# Shaping a nanobody against an SPX domain-containing protein

This mostly helical site mixes exposed hydrophobic side chains with charges of both signs, so a binder must cover the former while accommodating the latter. The target is an SPX domain-containing protein from *Batrachochytrium dendrobatidis*, possibly a single domain of it. All interfaces here are computer models, and their binding effects are predicted rather than measured.

Target sequence: MSAEVSTPTASTSGGSTGGPEYPEFPTPEGLEEYCSPFDDVEVSYIDKIAQGQIKINENFEKSSSKRHELDLQKKLLEELEKHFEILSQIPDDGLDTVQFELETEREALAKLEKELQKLSDEAMVLIGKNMGYKKTLRKYLGLVPSGEGEVPKLGDYPGYTECYEYLFAVFSQ

Starting nanobody: QVQLVESGGGLVQAGGSLRLSCAASGFTSKYNFEAWYRQAPGKEREWVAAISGNGVITKYADSVKGRFTISRDNAKNTVYLQMNSLKPEDTAVYYCYVDSFFDYWGQGTQVTVSA

Numbering is sequential along each chain, and residues are the nanobody's unless labelled as the target's. Initially, CDR1 and CDR2 surround target Phe60, while CDR3 reaches target Lys134 and Tyr160.

## Asparagines 32 and 54 to phenylalanine

Predicted affinity decreases, and the starting nanobody remains the working design. Both asparagines lie at the edge of target Phe60. The rings cannot be placed reliably, so contacts offer no explanation.

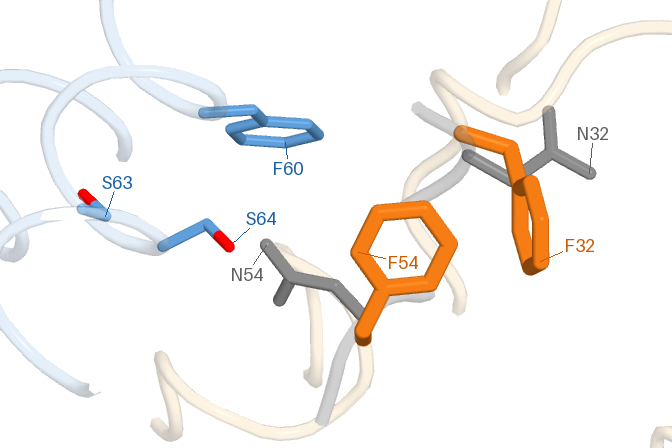
Asparagines 32 and 54 to phenylalanine near target Phe60, Ser63 and Ser64, with old side chains gray, new ones orange and target residues blue. Dashes in these pictures mark polar contacts in a single prediction; some don't hold up in repeat predictions, and the text doesn't count them.

## Phenylalanines 33 and 102 to leucine, phenylalanine 101 to tryptophan

The modelled interface improves, and all three mutations are kept. Trp101 retains packing against target Tyr160, Thr161 and Tyr164 and adds a backbone hydrogen bond to the first. Leu33 keeps target Met124 and Ile127 but leaves Phe60, and both CDR3 positions release target Val5. The broader indole may outweigh these losses, though its effect is not isolated.

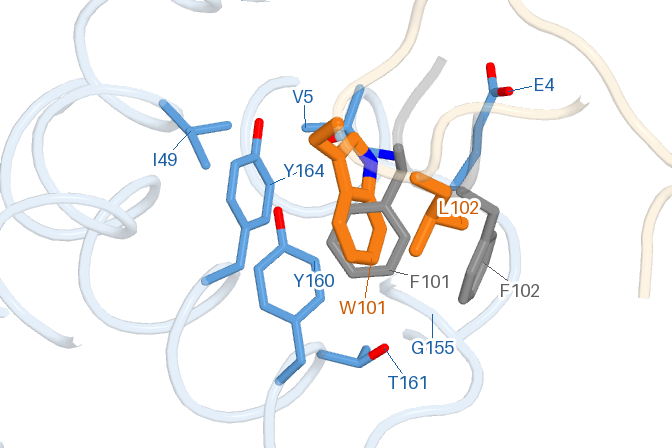
Phenylalanine 101 to tryptophan and phenylalanine 102 to leucine near target Val5, Gly155, Tyr160 and Tyr164.

## Valine 56 to isoleucine, serine 100 to glycine

This pair is predicted to impair binding severely and is discarded. Ile56 adds contacts with target Ser64 and Leu116, and Gly100 preserves the backbone bond to target Lys134, but Trp101 loses its bond to target Tyr160. Glycine may loosen CDR3, or isoleucine may crowd its site.

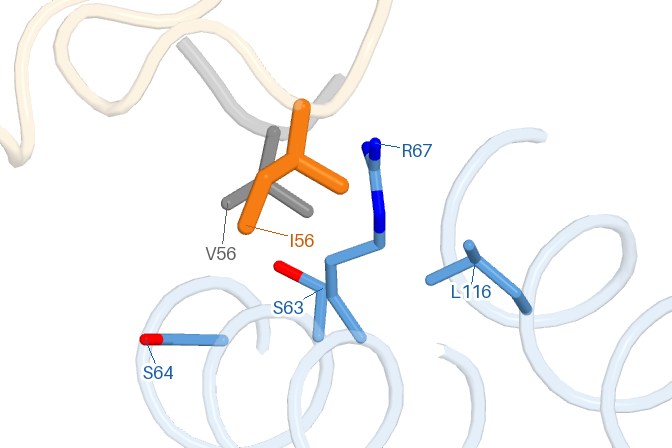
Valine 56 to isoleucine among target Ser63, Ser64, Arg67 and Leu116.

## Asparagine 32 to alanine, glutamate 34 to leucine, glycine 53 to serine

Predicted affinity increases, making this the working design. The new residues hardly meet the target, but neighbouring Asn54 now hydrogen-bonds to target Ser63, Ser64 and the Phe60 backbone. A better-seated CDR2 may offset two losses: Trp101's bond to target Tyr160 and Tyr104's packing against target Lys153.

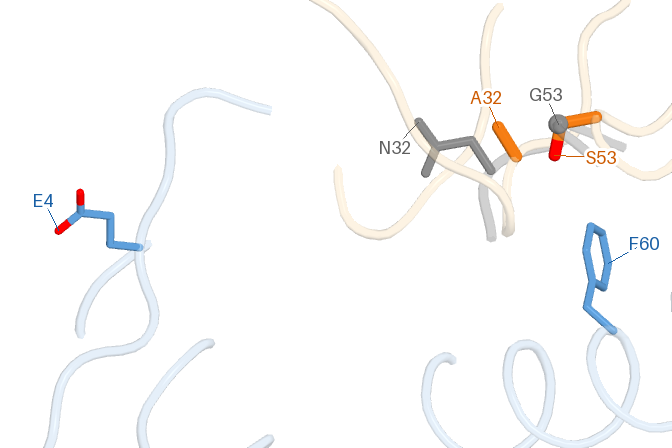
Asparagine 32 to alanine and glycine 53 to serine near target Glu4 and Phe60.

## Lysine 30 to histidine, leucine 33 to methionine, aspartate 99 to glutamate

Predicted affinity is essentially unchanged, so the working design stands. Salt bridges to target Glu61 and Asp121 disappear, and Met33 misses target Met124. Glu99 maintains the bridge to target Lys134, which Asp103 joins, while Tyr31 and Trp101 gain backbone hydrogen bonds. Gains and losses plausibly cancel.

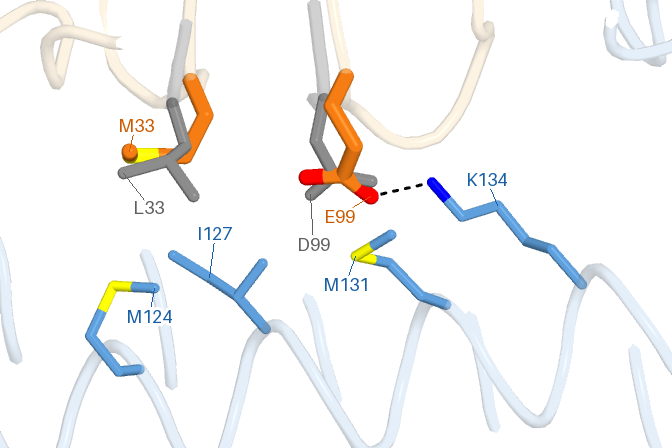
Aspartate 99 to glutamate and leucine 33 to methionine beside target Met124, Ile127, Met131 and Lys134.

## Lysine 30 to arginine, alanine 32 to asparagine, leucine 102 to tyrosine

The modelled interface deteriorates, and the design is dropped. Arg30 still pairs with target Glu61, and position 32 stays peripheral. Leu102 by now nestles against target Leu154, Gly155 and Tyr160, whereas tyrosine only grazes the glycine, suggesting a poorer fit. Packing against target Met124 and Met131 also thins.

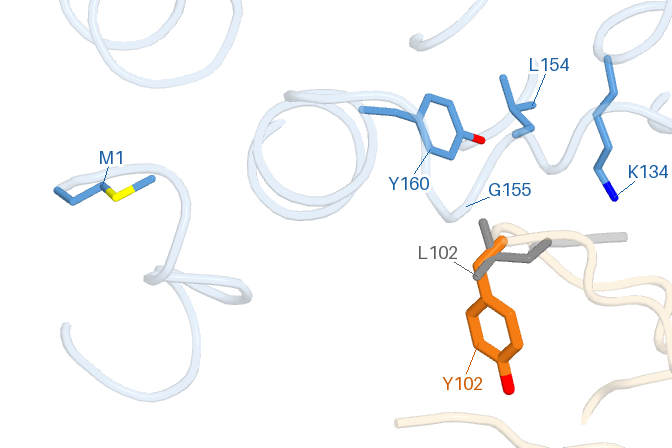
Leucine 102 to tyrosine near target Leu154, Gly155 and Tyr160.

## Leucine 33 and isoleucine 57 to phenylalanine, leucine 102 to asparagine

Predicted affinity decreases sharply, and none is retained. Phe33 keeps leucine's partners, but Phe57 gives up target Phe60 and Met124 while gaining Ala123. Asn102 trades packing for hydrogen bonds to the backbone of target Leu154 and Gly155. Reduced hydrophobic burial is a likely cost.

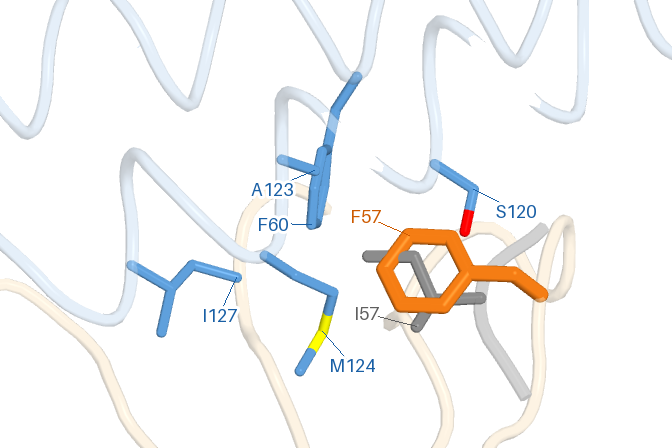
Isoleucine 57 to phenylalanine among target Phe60, Ser120, Ala123 and Met124.

## Glycine 55 to aspartate, threonine 58 to isoleucine

These mutations are predicted to improve binding and are carried forward. The contacts do not show why: position 55 loses its backbone bond to target Arg67, and position 58 has no lasting partner before or after. Aspartate might attract that arginine from a distance.

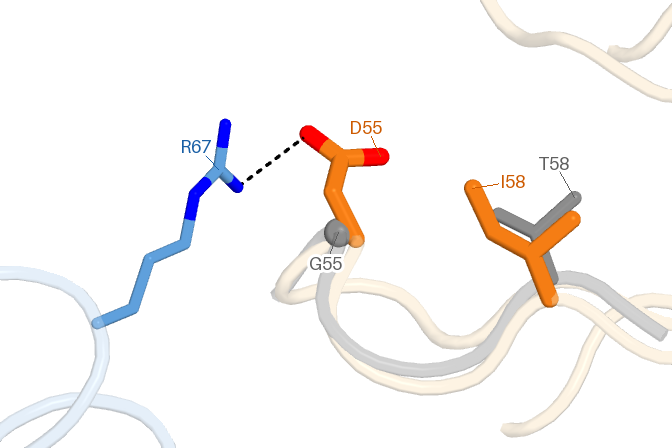
Glycine 55 to aspartate and threonine 58 to isoleucine, with target Arg67.

## Lysine 30 to arginine, asparagine 54 to aspartate

Predicted affinity decreases, leaving the working design in place. Arg30 conserves the bridge to target Glu61, but Asp54 loses all of asparagine's hydrogen bonds, and Ile57 slips off target Ala123 and Met124. Unlike an amide, a carboxylate cannot donate to a backbone carbonyl, which probably matters here.

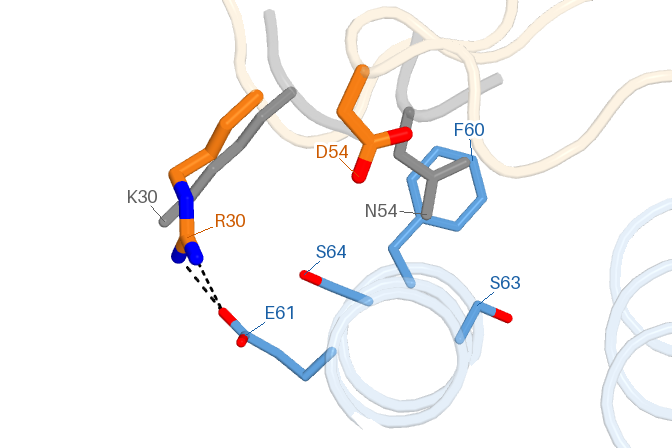
Asparagine 54 to aspartate and lysine 30 to arginine along target Phe60, Glu61, Ser63 and Ser64.

## Glycine 26 to valine, tyrosine 31 to isoleucine, leucine 33 to phenylalanine

The modelled interface deteriorates markedly, and the set is rejected. Tyr31 spans target Asn57, Phe60 and Glu61, hydrogen-bonding to the last; isoleucine reaches only the phenylalanine. Lys30 also loses its salt bridge, Phe33 exchanges target Met124 for Phe60, and Val26 finds no stable partner. Removing tyrosine's ring and hydroxyl seems the likeliest cause.

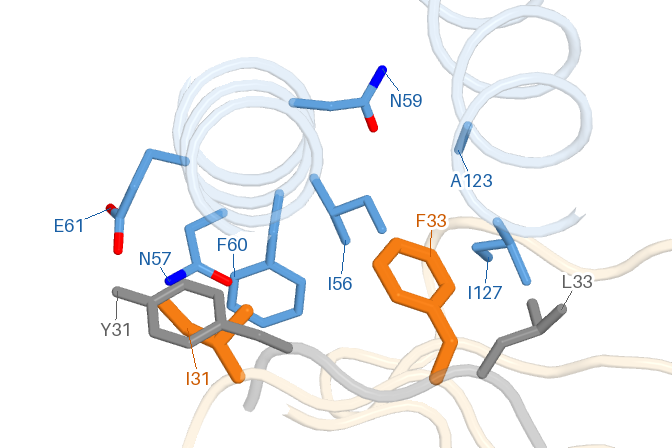
Tyrosine 31 to isoleucine and leucine 33 to phenylalanine near target Asn57, Phe60, Glu61 and Ile127.

## Serine 53 to tryptophan, asparagine 54 to valine, tyrosine 97 to phenylalanine

A large decrease in predicted affinity excludes this design. Valine cannot reproduce Asn54's side-chain hydrogen bonds, Trp53 fails to engage, and Val56 and Ile57 each lose former partners. Phe97 still rests against target Met131, which points to CDR2 as the source.

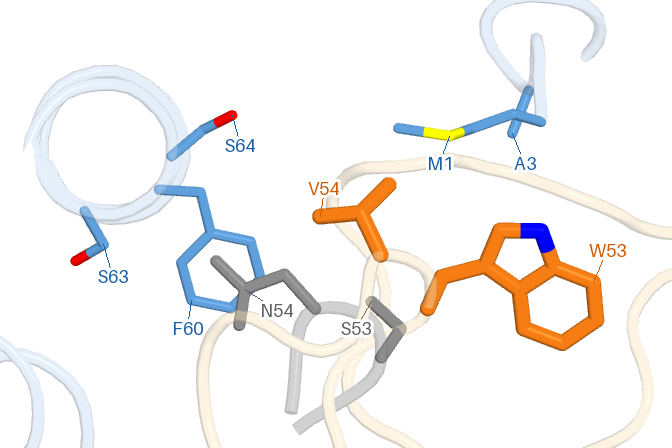
Asparagine 54 to valine and serine 53 to tryptophan near target Phe60, Ser63 and Ser64.

## Valine 56 to isoleucine, serine 100 to glycine, in the updated working design

The pair is again predicted to impair binding, less severely, and is set aside. Ile56 adds target Ser64 and Gly100 keeps its backbone bond, but Asn54's bond to target Phe60 and Ile57's contact with target Ala123 disappear. The extra bulk may displace these neighbours, although glycine could contribute.

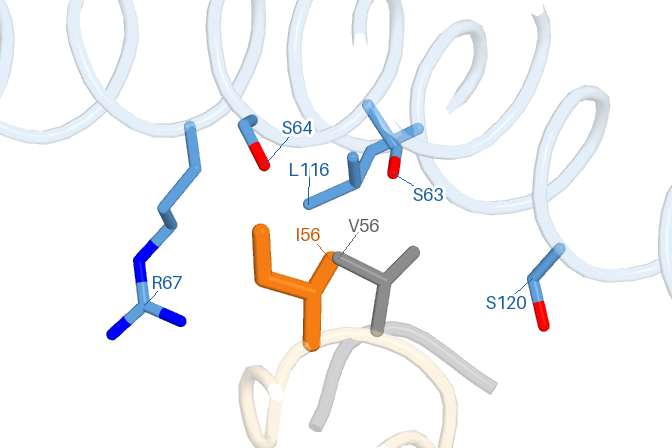
Valine 56 to isoleucine beside target Ser63, Ser64, Arg67 and Leu116.

## Tyrosine 97 to alanine, serine 100 to glutamine

The modelled interface deteriorates, so neither is adopted. Ala97 falls short of target Met131, and Gln100 leans on target Lys134 without the former backbone bond. The nanobody shifts, losing Asp99's salt bridge and hydrogen bonds from Arg45 and Trp101. One or both original residues may help set its orientation.

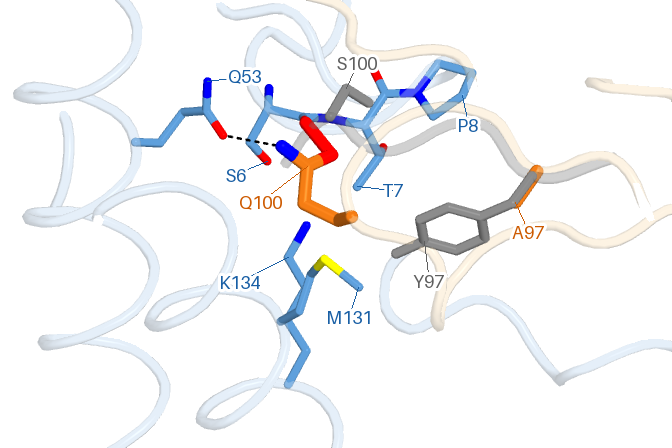
Serine 100 to glutamine and tyrosine 97 to alanine near target Met131 and Lys134, with the old binder overlaid on the new pose.

## Threonine 28 to isoleucine, lysine 59 to arginine

Predicted affinity increases, and both enter the working design. Arg59 keeps the bridge to target Asp121 and packing against target Met124, and now hydrogen-bonds to target Ser120. Ile28 gives up faint contacts near the target's N-terminus. Guanidinium's ability to engage adjacent polar groups is a plausible, though unisolated, explanation.

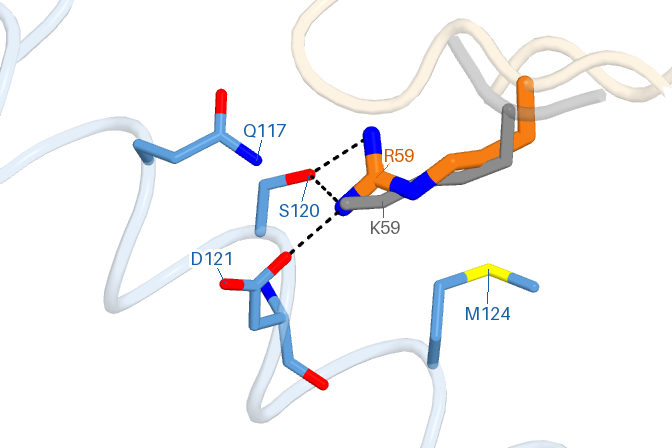
Lysine 59 to arginine beside target Ser120, Asp121 and Met124.

## Leucine 33 to isoleucine, tryptophan 101 to threonine

This combination is predicted to impair binding and is not kept. Trp101 touches target Glu4, Gln53, Tyr160, Thr161 and Tyr164, whereas threonine reaches only the last. Ile33 loses target Met124, and Ser100 and Leu102 each lose a contact. Threonine is probably too small for this surface.

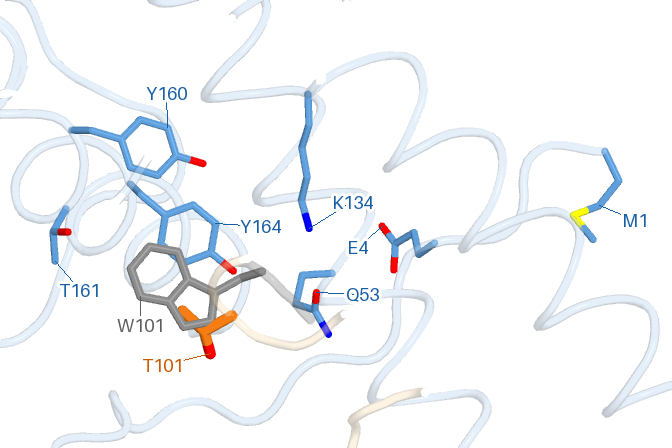
Tryptophan 101 to threonine among target Glu4, Gln53, Tyr160, Thr161 and Tyr164.

## The final design and what the target favors

The best design is the one completed by threonine 28 to isoleucine and lysine 59 to arginine. Its interface is confidently modelled, and its predicted binding far exceeds that of the starting nanobody.

Final sequence: QVQLVESGGGLVQAGGSLRLSCAASGFISKYALLAWYRQAPGKEREWVAAISSNDVIIRYADSVKGRFTISRDNAKNTVYLQMNSLKPEDTAVYYCYVDSWLDYWGQGTQVTVSA

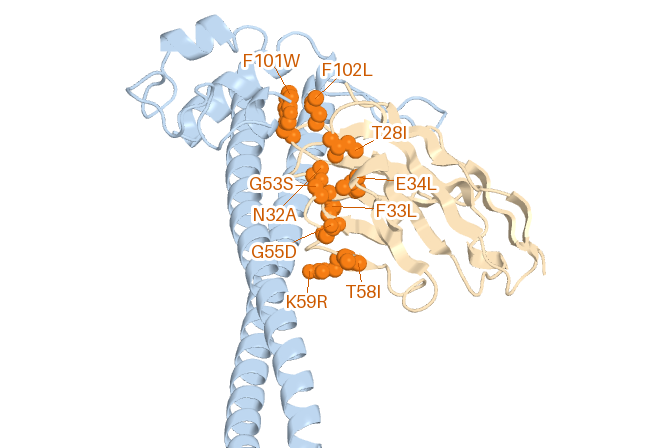
The final complex, with the target pale blue, the binder pale orange and side chains that differ from the start as orange spheres.

The predictions favor large aromatics at two positions: Tyr31 across target Phe60 and Glu61, and Trp101 against target Tyr160 and Tyr164. Tyr97 adds a ring over target Met131. Aliphatic side chains suit the other hydrophobic patches, with Leu33 and Ile57 around target Met124, Val56 at target Leu116, and Leu102 at target Leu154.

Among polar groups, they favor an amide at 54, arginine at 59 beside target Ser120 and Asp121, and acids at 99 and 103 facing target Lys134 and Arg138. Peripheral changes at 32, 34, 53, 55 and 58 accompany predicted gains and may act indirectly.

They disfavor replacing Asn54, shrinking the aromatics at 31, 97 or 101, enlarging 56 or 57, exchanging Ser100 for glycine or glutamine, and placing tyrosine or asparagine at 102. Because every design combines mutations, each single-position preference remains an inference.